The target is a UspA-family nucleotide-binding protein from Halobacteria, possibly a single domain of it: MYTDILIPTDGSQGAKAALEHSIEIASKWDATLHTLYVADARLARSGPLLETLRGEGRKAVRDVEVTGIQVGLAVVTEIVEGNPHEEILDYVTEYGIDIVIMGTTAGQVSTES

The starting binder is an antibody Fv: VH: QVQLVQSGAEVKKPGSSVKVSCKASGGSSFIRNASWVRQAPGQGLEWMGWINLNRGITNYAQKFQGRVIITADESSNTAYMELNSLKSEDTAVYYCAKAVQTRGSRRSGTPSAAIIIWGQGTMVTVSS VL: DIVLTQTPLSLPVSLGDQASISCRSSQSLVDSNGDTYLHWYLQKPGQSPKLLIYKASILLSGVPDRFSGSGSGTDFTLKISRVEAEDLGVYFCSQGYEDDGVTFGAGTKLELK

Predicted starting complex, target first:
């Protein structure tokens, strides 16, 4: 049984496939979807660049949110600055995430519990 | 499509109780959250309370505190609303609804509650 | 307690008219992330309410684009560019801000002259 599912997202085609998979799993268990966008700290060193990355993050997490709520799922969105790997692990620990569903640039899906 | 199917209409005497059921069907969703909203004839919508088993939250509108009990049974995929000490003013259509909370930040985000999927409604008439 | 005040309570129209419905909140409905927690529902006669507009301005799938929502803070507006017969009914604004639950406006009945 899953209660909390994490979708780290960048808005790519891989993220779209991961979202579809996540919705299938979450709907079965009425789980909460968590979507996390990590603005890479090494790329977000300046104000204008940071705002560009944050803008992309807002779009990415909004797409997950709207898709999830339309099928009746609770959604938590998060945008952070930092190292993607570290922020994902920190998020998993803080929220007790049961499964992480990730897309790839090629549109493939991977899962990790 | 997920659908919420509610139990049938009821006629009750003042002072009694009613328990309305709400079952999720269609798709593969379990019902772990539910909101209850009522509407007296010719009147607006009035939120009664909700349950969210994933968050361990049961919360009631102050007006109904002490008279309403909202529960969910995972094994039967059914939510329930029980309203006690009925009065004629409790005559209304009672809706179950799947409410979702969303938040934008794990530290500072405020849960946003939106009611997305509504049941067909259950008319409860309280008369002597 | 957050109070939502809708105006007008009754809005007589002819088909093809533009319609505008206001909702005013006693408190700001914008969180620290800039998200707005105001939603719009339509209840047709004899039917359950249906969500039309999420977070002030986001139209749900299947909602015709003649509908729009706007506003931020405390003042919100739903507009219909050209009213059709299927648009008739009672429009409710609602807010779900924090864990205090949901409140609704009193409703605006959109009806033929």
């Amino acid at each position: 049984m899953y209660t909390d599912i994490l979708i780290p997202t960048d808005g790519s085609q891989g993220a779209k496939a991961a979202l579809e998979h996540s919705i299938e799993i979450a709907s079965k268990w009425d789980a909460t979807l968590h979507t996390l966008y990590v603005a890479d700290a090494r790329l977000a060193r300046s104000g204008p660049l940071l705002e560009t990355l944050r803008g992309e993050g807002r779009k990415a997490v909004r797409d997950v949110e709207v898709t999830g709520i339309q099928v009746g799922l609770a959604v938590v969105t998060e945008i952070v600055e930092g190292n993607p790997h570290e922020e994902i692990l920190d998020y998993v620990t803080e929220y007790g995430i049961d499964i992480v569903i990730m897309g790839t640039t090629a549109g493939q899906v991977s899962t990790e519990s | 499509q997920v659908q919420l199917v509610q139990s049938g209409a009821e006629v009750k005497k003042p002072g009694s109780s009613v328990k309305v059921s709400c079952k999720a069907s269609g798709g593969s969703s379990f019902i772990r959250n539910a909101s209850w909203v009522r509407q007296a004839p010719g009147q607006g919508l009035e939120w009664m309370g909700w349950i969210n088993l994933n968050r361990g939250i049961t919360n009631y509108a102050q007006k109904f505190q002490g008279r309403v009990i909202i529960t969910a049974d995972e094994s039967s995929n059914t939510a329930y609303m029980e309203l006690n000490s009925l009065k004629s003013e409790d005559t209304a259509v009672y809706y179950c609804a799947k409410a979702v909370q969303t938040r934008g930040s794990r530290r500072s985000g405020t849960p946003s509650a939106a009611i997305i999927i509504w049941g067909q409604g259950t008319m409860v008439t309280v008369s002597s | 307690d957050i109070v939502l005040t809708q105006t007008p309570l009754s809005l007589p129209v002819s088909l093809g008219d533009q319609a505008s419905i206001s909702c005013r909140s006693s408190q700001s409905l914008v969180d620290s992330n800039g998200d707005t927690y105001l939603h719009w529902y339509l209840q047709k006669p004899g039917q359950s309410p249906k969500l039309l507009i999420y977070k002030a301005s986001i139209l749900l799938s299947g909602v015709p684009d003649r509908f729009s929502g706007s506003g931020s803070g405390t003042d919100f507006t739903l507009k219909i560019s050209r009213v059709e017969a299927e648009d008739l009914g009672v429009y409710f604004c609602s807010q779900g801000y924090e864990d205090d639950g949901v409140t609704f406006g009193a409703g605006t009945k959109l009806e033929l002259k």

Binder residues carry the prefix H: (heavy) or L: (light), while target residues have none; numbering runs sequentially along each chain. All structures and binding effects here are computational predictions, not experimental measurements.

The site spans helices, loops and the Val75–Glu78 strand. CDR-H1 sits against Ser27–Asp30, and H:Lys98 of CDR-H3 forms a salt bridge with Asp30. H:Val100 and H:Ile116 pack on Ile69, H:Gln101 and H:Arg103 make backbone hydrogen bonds with the strand, and H:Arg106 reaches Tyr91, Tyr95 and nearby glutamates. The light chain meets Arg62, Glu65 and Ile69. Each trial is compared with the baseline, the best design so far.

Trial 1, H:I31K + L:D35R + L:Y54S, ranks far lower. No reliable pose emerges, so the explanation rests on the old contacts. Arginine at L:35 reverses a charge that paired with Arg62, and serine lacks the ring and reach with which L:Tyr54 packed on Ile69 and hydrogen-bonded to Glu65. H:Ile31 only grazed Asp30. The light-chain swaps are plausible culprits, but neither is tested alone.

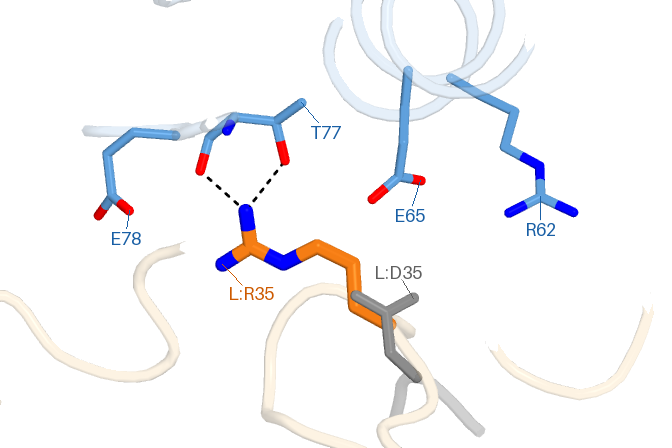
L:D35R near Arg62, Glu65, Thr77 and Glu78, with the old side chain gray, the new one orange and target residues blue. Dashes in these pictures mark polar contacts in a single prediction; the text goes by what most predictions agree on, which may be fewer bonds.

Trial 2, H:S28R + H:R32G + H:S105G, is predicted to be harmful. H:Arg28 packs on Met1 and the H:Gly105 backbone bonds to Tyr95, but H:Gly32 gives up the arginine's hold on Asp30. The pose shifts, and neighbouring contacts with Ser27, Trp29 and Asp30 disappear. A more flexible CDR-H1 may fit this patch less well.

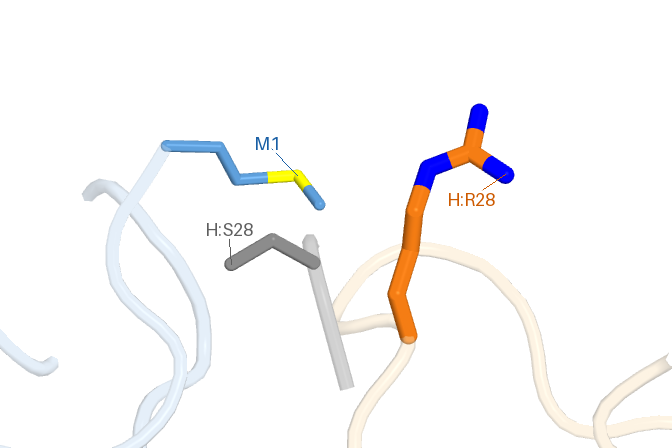
H:S28R beside Met1, with the old binder laid onto the new pose.

With H:T102V in trial 3, predicted binding is essentially unchanged. Valine resembles threonine in shape, yet does not keep its packing on Val75. Some hydrogen bonds elsewhere lapse, while H:Arg32 gains Met1. The threonine hydroxyl appears dispensable, and the baseline stays.

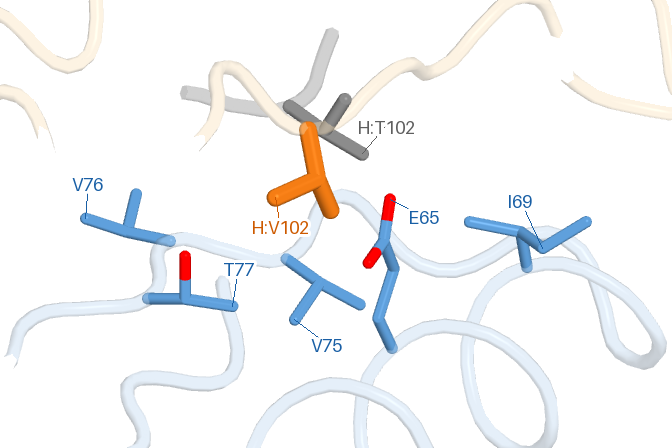
H:T102V with Glu65, Ile69 and Val75–Thr77.

Trial 4 combines H:S29K + H:I116Q + L:D35Q and ranks lower. H:Lys29 loses the serine's hydrogen bond to the Ser27 backbone. Neutral L:Gln35 trades the Arg62 salt bridge for packing on Arg58. H:Gln116 still touches Ile69, but offers a polar group to a hydrocarbon side chain. Any of these could outweigh the hydrogen bonds gained elsewhere.

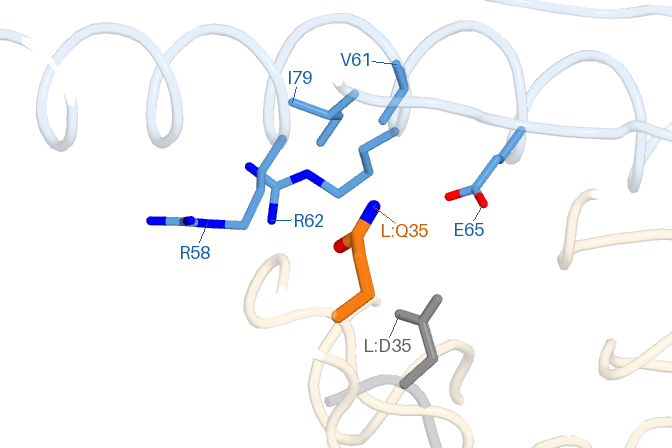
L:D35Q among Arg58, Val61, Arg62 and Glu65.

Predicted binding is reduced by H:S29T + H:I31G + H:R106K in trial 5. H:Arg106 formed salt bridges with Glu78, Glu87 and Glu94, whereas lysine only packs on Tyr95. It keeps the charge but lacks arginine's broad, flat guanidinium group. CDR-H1 also loosens: H:Thr29 misses the Ser27 hydrogen bond, and residues flanking H:Gly31 lose contacts with Trp29 and Asp30. Either loop could be responsible.

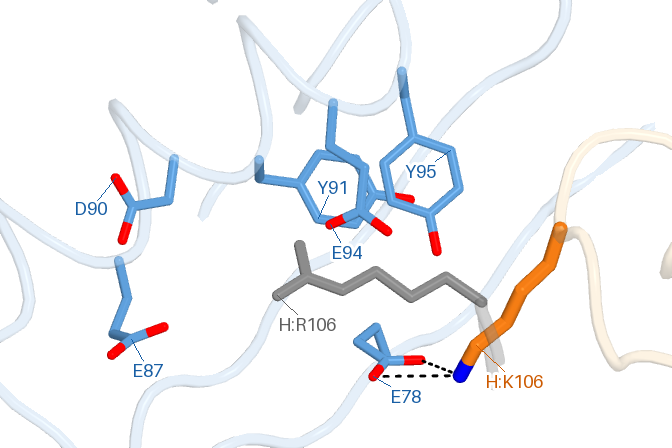
H:R106K with Glu78, Glu87, Tyr91, Glu94 and Tyr95.

Trial 6, H:S29L, ranks higher. Leucine packs on Ser27 in place of the serine's hydrogen bond, and the H:Phe30 backbone now bonds to that residue. H:Arg32 and H:Asn54 gain contacts with Trp29, although H:Phe30 leaves it and CDR-H3 loses some hold on the strand. A nonpolar side chain may seat CDR-H1 better against this helix end. This design becomes the baseline.

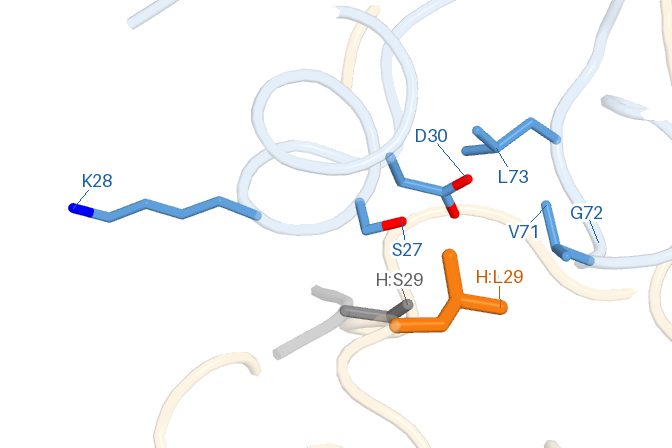
H:S29L near Ser27, Lys28, Asp30 and Val71–Leu73.

In trial 7, H:N54R is predicted to be harmful. Asparagine bonded to the backbones of both Trp29 and Asp30; arginine keeps the Asp30 bond and the packing on Thr3, but not the Trp29 bond. CDR-H1 contacts rearrange, with H:Phe30 losing its bond to Ser27. The compact amide probably fits this spot better than a long, charged side chain.

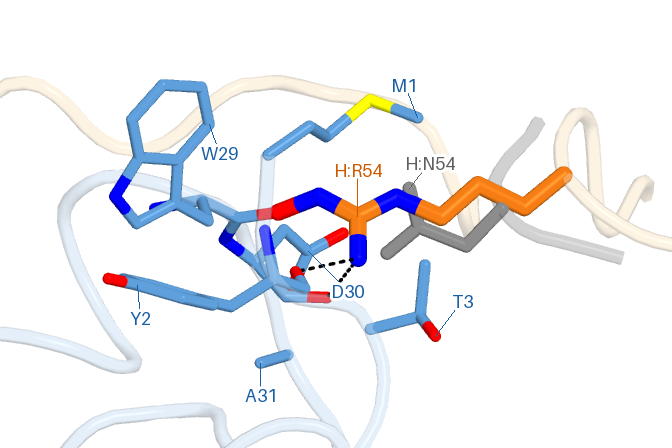
H:N54R with Met1–Thr3 and Trp29–Ala31.

Trial 8, H:R32N + H:T58I + H:R106P, ranks lower. H:Arg106 has no persistent contact in the current baseline, and proline there packs on Val76, Glu78, Tyr91 and Tyr95. However, the pose shifts, H:Asn32 only brushes Asp30, and CDR-H1 loses contacts with Ser27 and Lys28. H:58 stays clear of the target with either residue. The losses around CDR-H1 may outweigh the new packing.

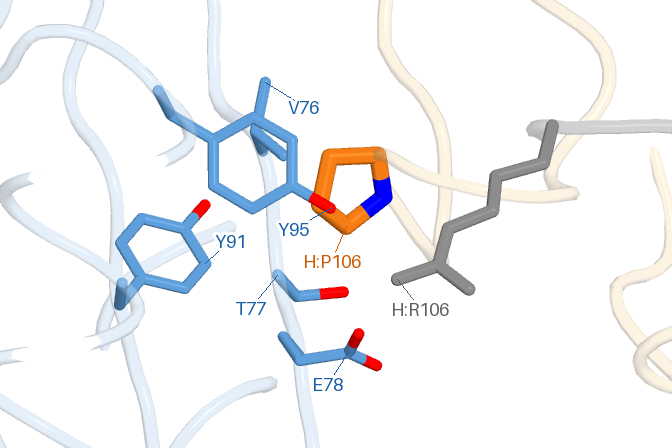
H:R106P with Val76–Glu78, Tyr91 and Tyr95, with the old binder laid onto the new pose.

Predicted binding is greatly reduced in trial 9, H:N54R + H:R55L + H:V100P. H:Arg54 keeps only its packing on Thr3. Leucine cannot replace the salt bridge to Asp4 or the hydrogen bond to Thr32 made by H:Arg55, and H:Pro100 loses the valine's contact with Leu73. The pose also moves. The drop exceeds that for H:N54R alone, suggesting that one or both added swaps contribute.

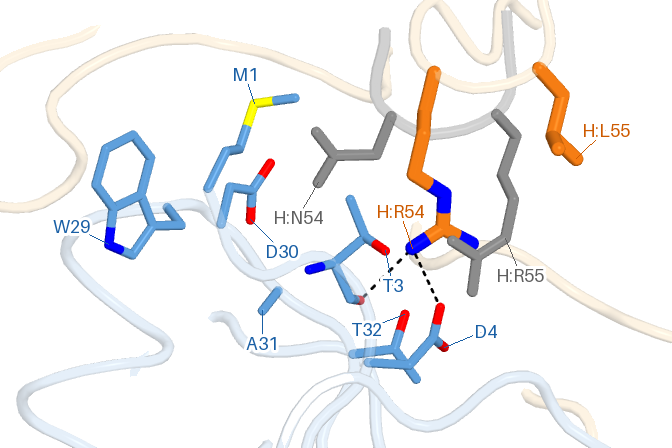
H:N54R and H:R55L near Thr3, Asp4 and Trp29–Thr32.

Trial 10, H:I116L, ranks lower. Isoleucine packed on Ile69 and Gly72, which leucine merely skims, and several CDR-H1 contacts also disappear. The two side chains are isomers that branch at different carbons, so shape appears to matter here as well as hydrophobicity.

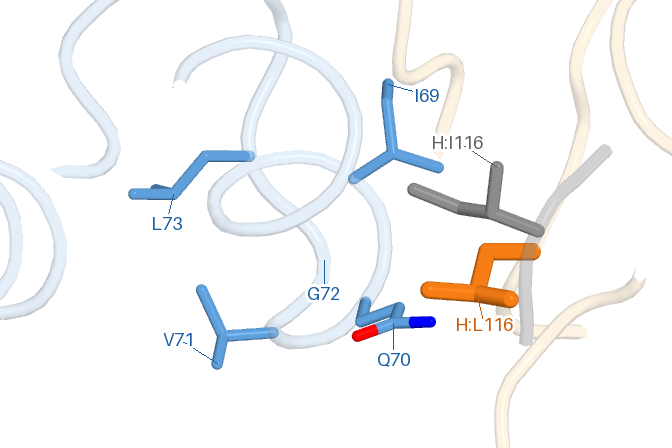
H:I116L beside Ile69–Leu73.

L:N33R, in trial 11, is predicted to be harmless, though no better than the baseline, which stays. Where asparagine made no lasting contact, arginine hydrogen-bonds to Thr77 and forms a salt bridge with Glu78. Meanwhile, H:Asn54 loses its Trp29 bond. New polar contacts may only repay the cost of displacing water and restraining a long side chain.

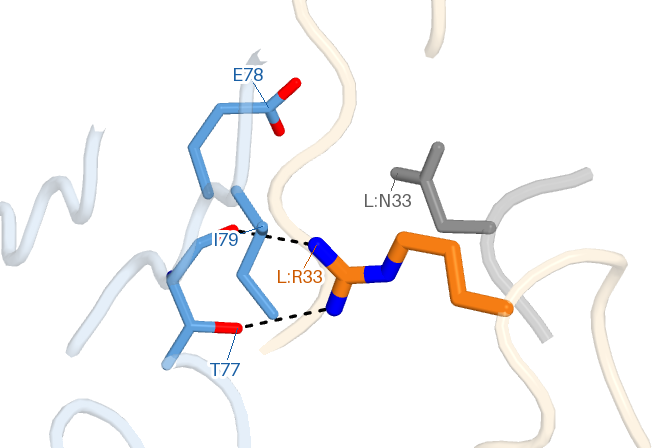
L:N33R with Thr77, Glu78 and Ile79.

In trial 12, H:T102Y + L:N33D + L:I58P reduces predicted binding. Tyrosine packs on Val75 and Val76, which threonine only grazed. L:Asp33 finds no partner, and L:Pro58 keeps the packing on Arg62. Elsewhere, L:Tyr54 loses its hydrogen bond to Glu65 and H:Leu29 leaves Ser27. Proline may distort CDR-L2, but this combination cannot establish that.

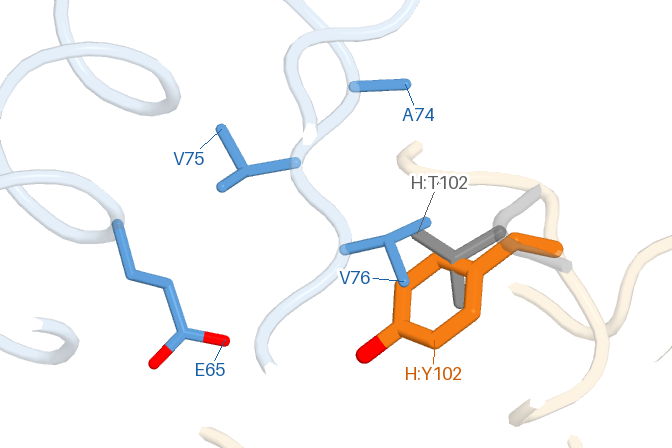
H:T102Y with Glu65 and Ala74–Val76.

Trial 13, H:G104L + H:S105I + L:D35R, ranks lower. H:Leu104 adds packing on Val76 and Tyr95, while H:Ile105, like the serine, scarcely meets Tyr95. L:Arg35 abandons Arg62 for Thr77 and Glu78, as its reversed charge would suggest, and H:Leu29 again leaves Ser27. The new contacts apparently do not make up for those lost.

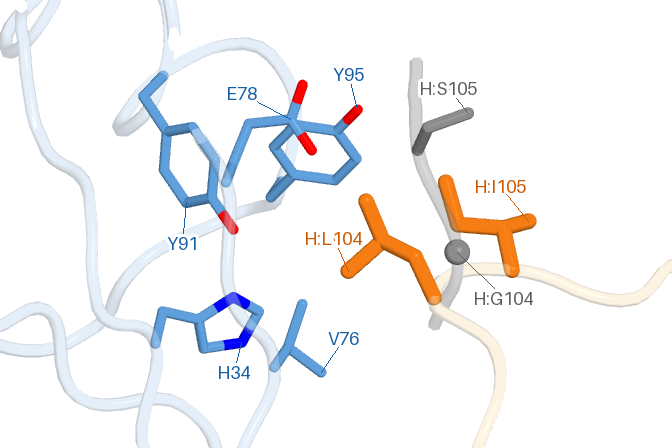
H:G104L and H:S105I near Val76, Glu78, Tyr91 and Tyr95.

Trial 14, H:R32N + H:G104S + H:R106P, improves predicted binding. The pose shifts, and H:Asn32 hydrogen-bonds to both the side chain and backbone of Asp30, where arginine had packing and a bond from its own backbone. H:Pro106 again packs on Val76, Glu78, Tyr91 and Tyr95. H:Ser104 hardly touches Thr77, but its neighbours H:Arg103 and H:Ser105 gain backbone bonds along the strand. Contacts with Ser27 and Lys28 are lost, as in trial 8.

That trial shared H:R32N + H:R106P but had H:T58I instead of H:G104S. Serine, being less flexible than glycine, may help align CDR-H3 with the strand, or H:Ile58 may have been a liability. All three swaps are carried forward.

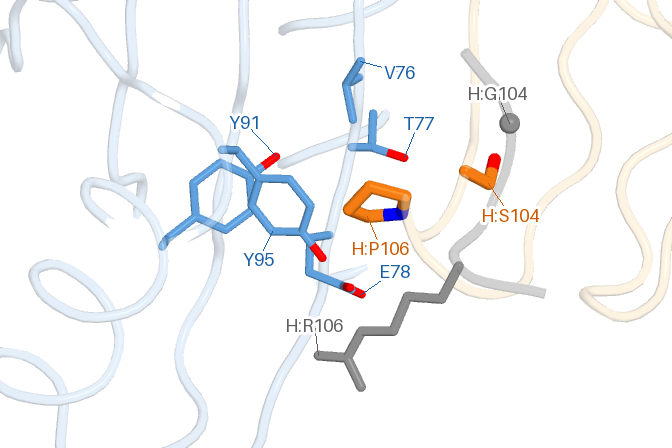
H:R106P and H:G104S with Val76–Glu78, Tyr91 and Tyr95, with the old binder laid onto the new pose.

The best design, H:S29L + H:R32N + H:G104S + H:R106P, ranks higher than the start, with moderate confidence in its predicted interface: VH: QVQLVQSGAEVKKPGSSVKVSCKASGGSLFINNASWVRQAPGQGLEWMGWINLNRGITNYAQKFQGRVIITADESSNTAYMELNSLKSEDTAVYYCAKAVQTRSSPRSGTPSAAIIIWGQGTMVTVSS VL: DIVLTQTPLSLPVSLGDQASISCRSSQSLVDSNGDTYLHWYLQKPGQSPKLLIYKASILLSGVPDRFSGSGSGTDFTLKISRVEAEDLGVYFCSQGYEDDGVTFGAGTKLELK

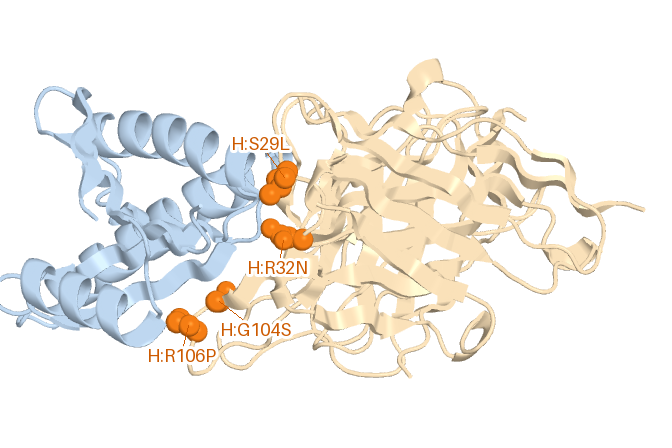
The whole final complex, with the target pale blue, the binder pale orange and side chains that differ from the start as orange spheres.

For this target, the predictions favor a CDR-H3 whose backbone pairs with Val75 and Thr77 through H:Gln101, H:Arg103 and H:Ser105. In the combination that includes H:Ser104, proline at H:106 fits against Tyr91 and Tyr95, while H:Arg107 pairs with Glu94. Asp30 takes hydrogen bonds from H:Asn32 and a positive charge from H:Lys98. Nonpolar side chains suit the other anchors: H:Leu29, now on Trp29, and the beta-branched H:Val100 and H:Ile116 on Ile69. The light chain supplies L:Asp35 for Arg62, with L:Tyr54 and L:Lys55 for Glu65.

The clearest swaps to avoid are H:N54R and H:I116L, each predicted to be harmful alone. Replacing L:Asp35, L:Tyr54 or H:Arg55 also looks risky, though that evidence comes only from combinations. Extra contacts, such as the salt bridge from L:Arg33, do not by themselves ensure better predicted binding.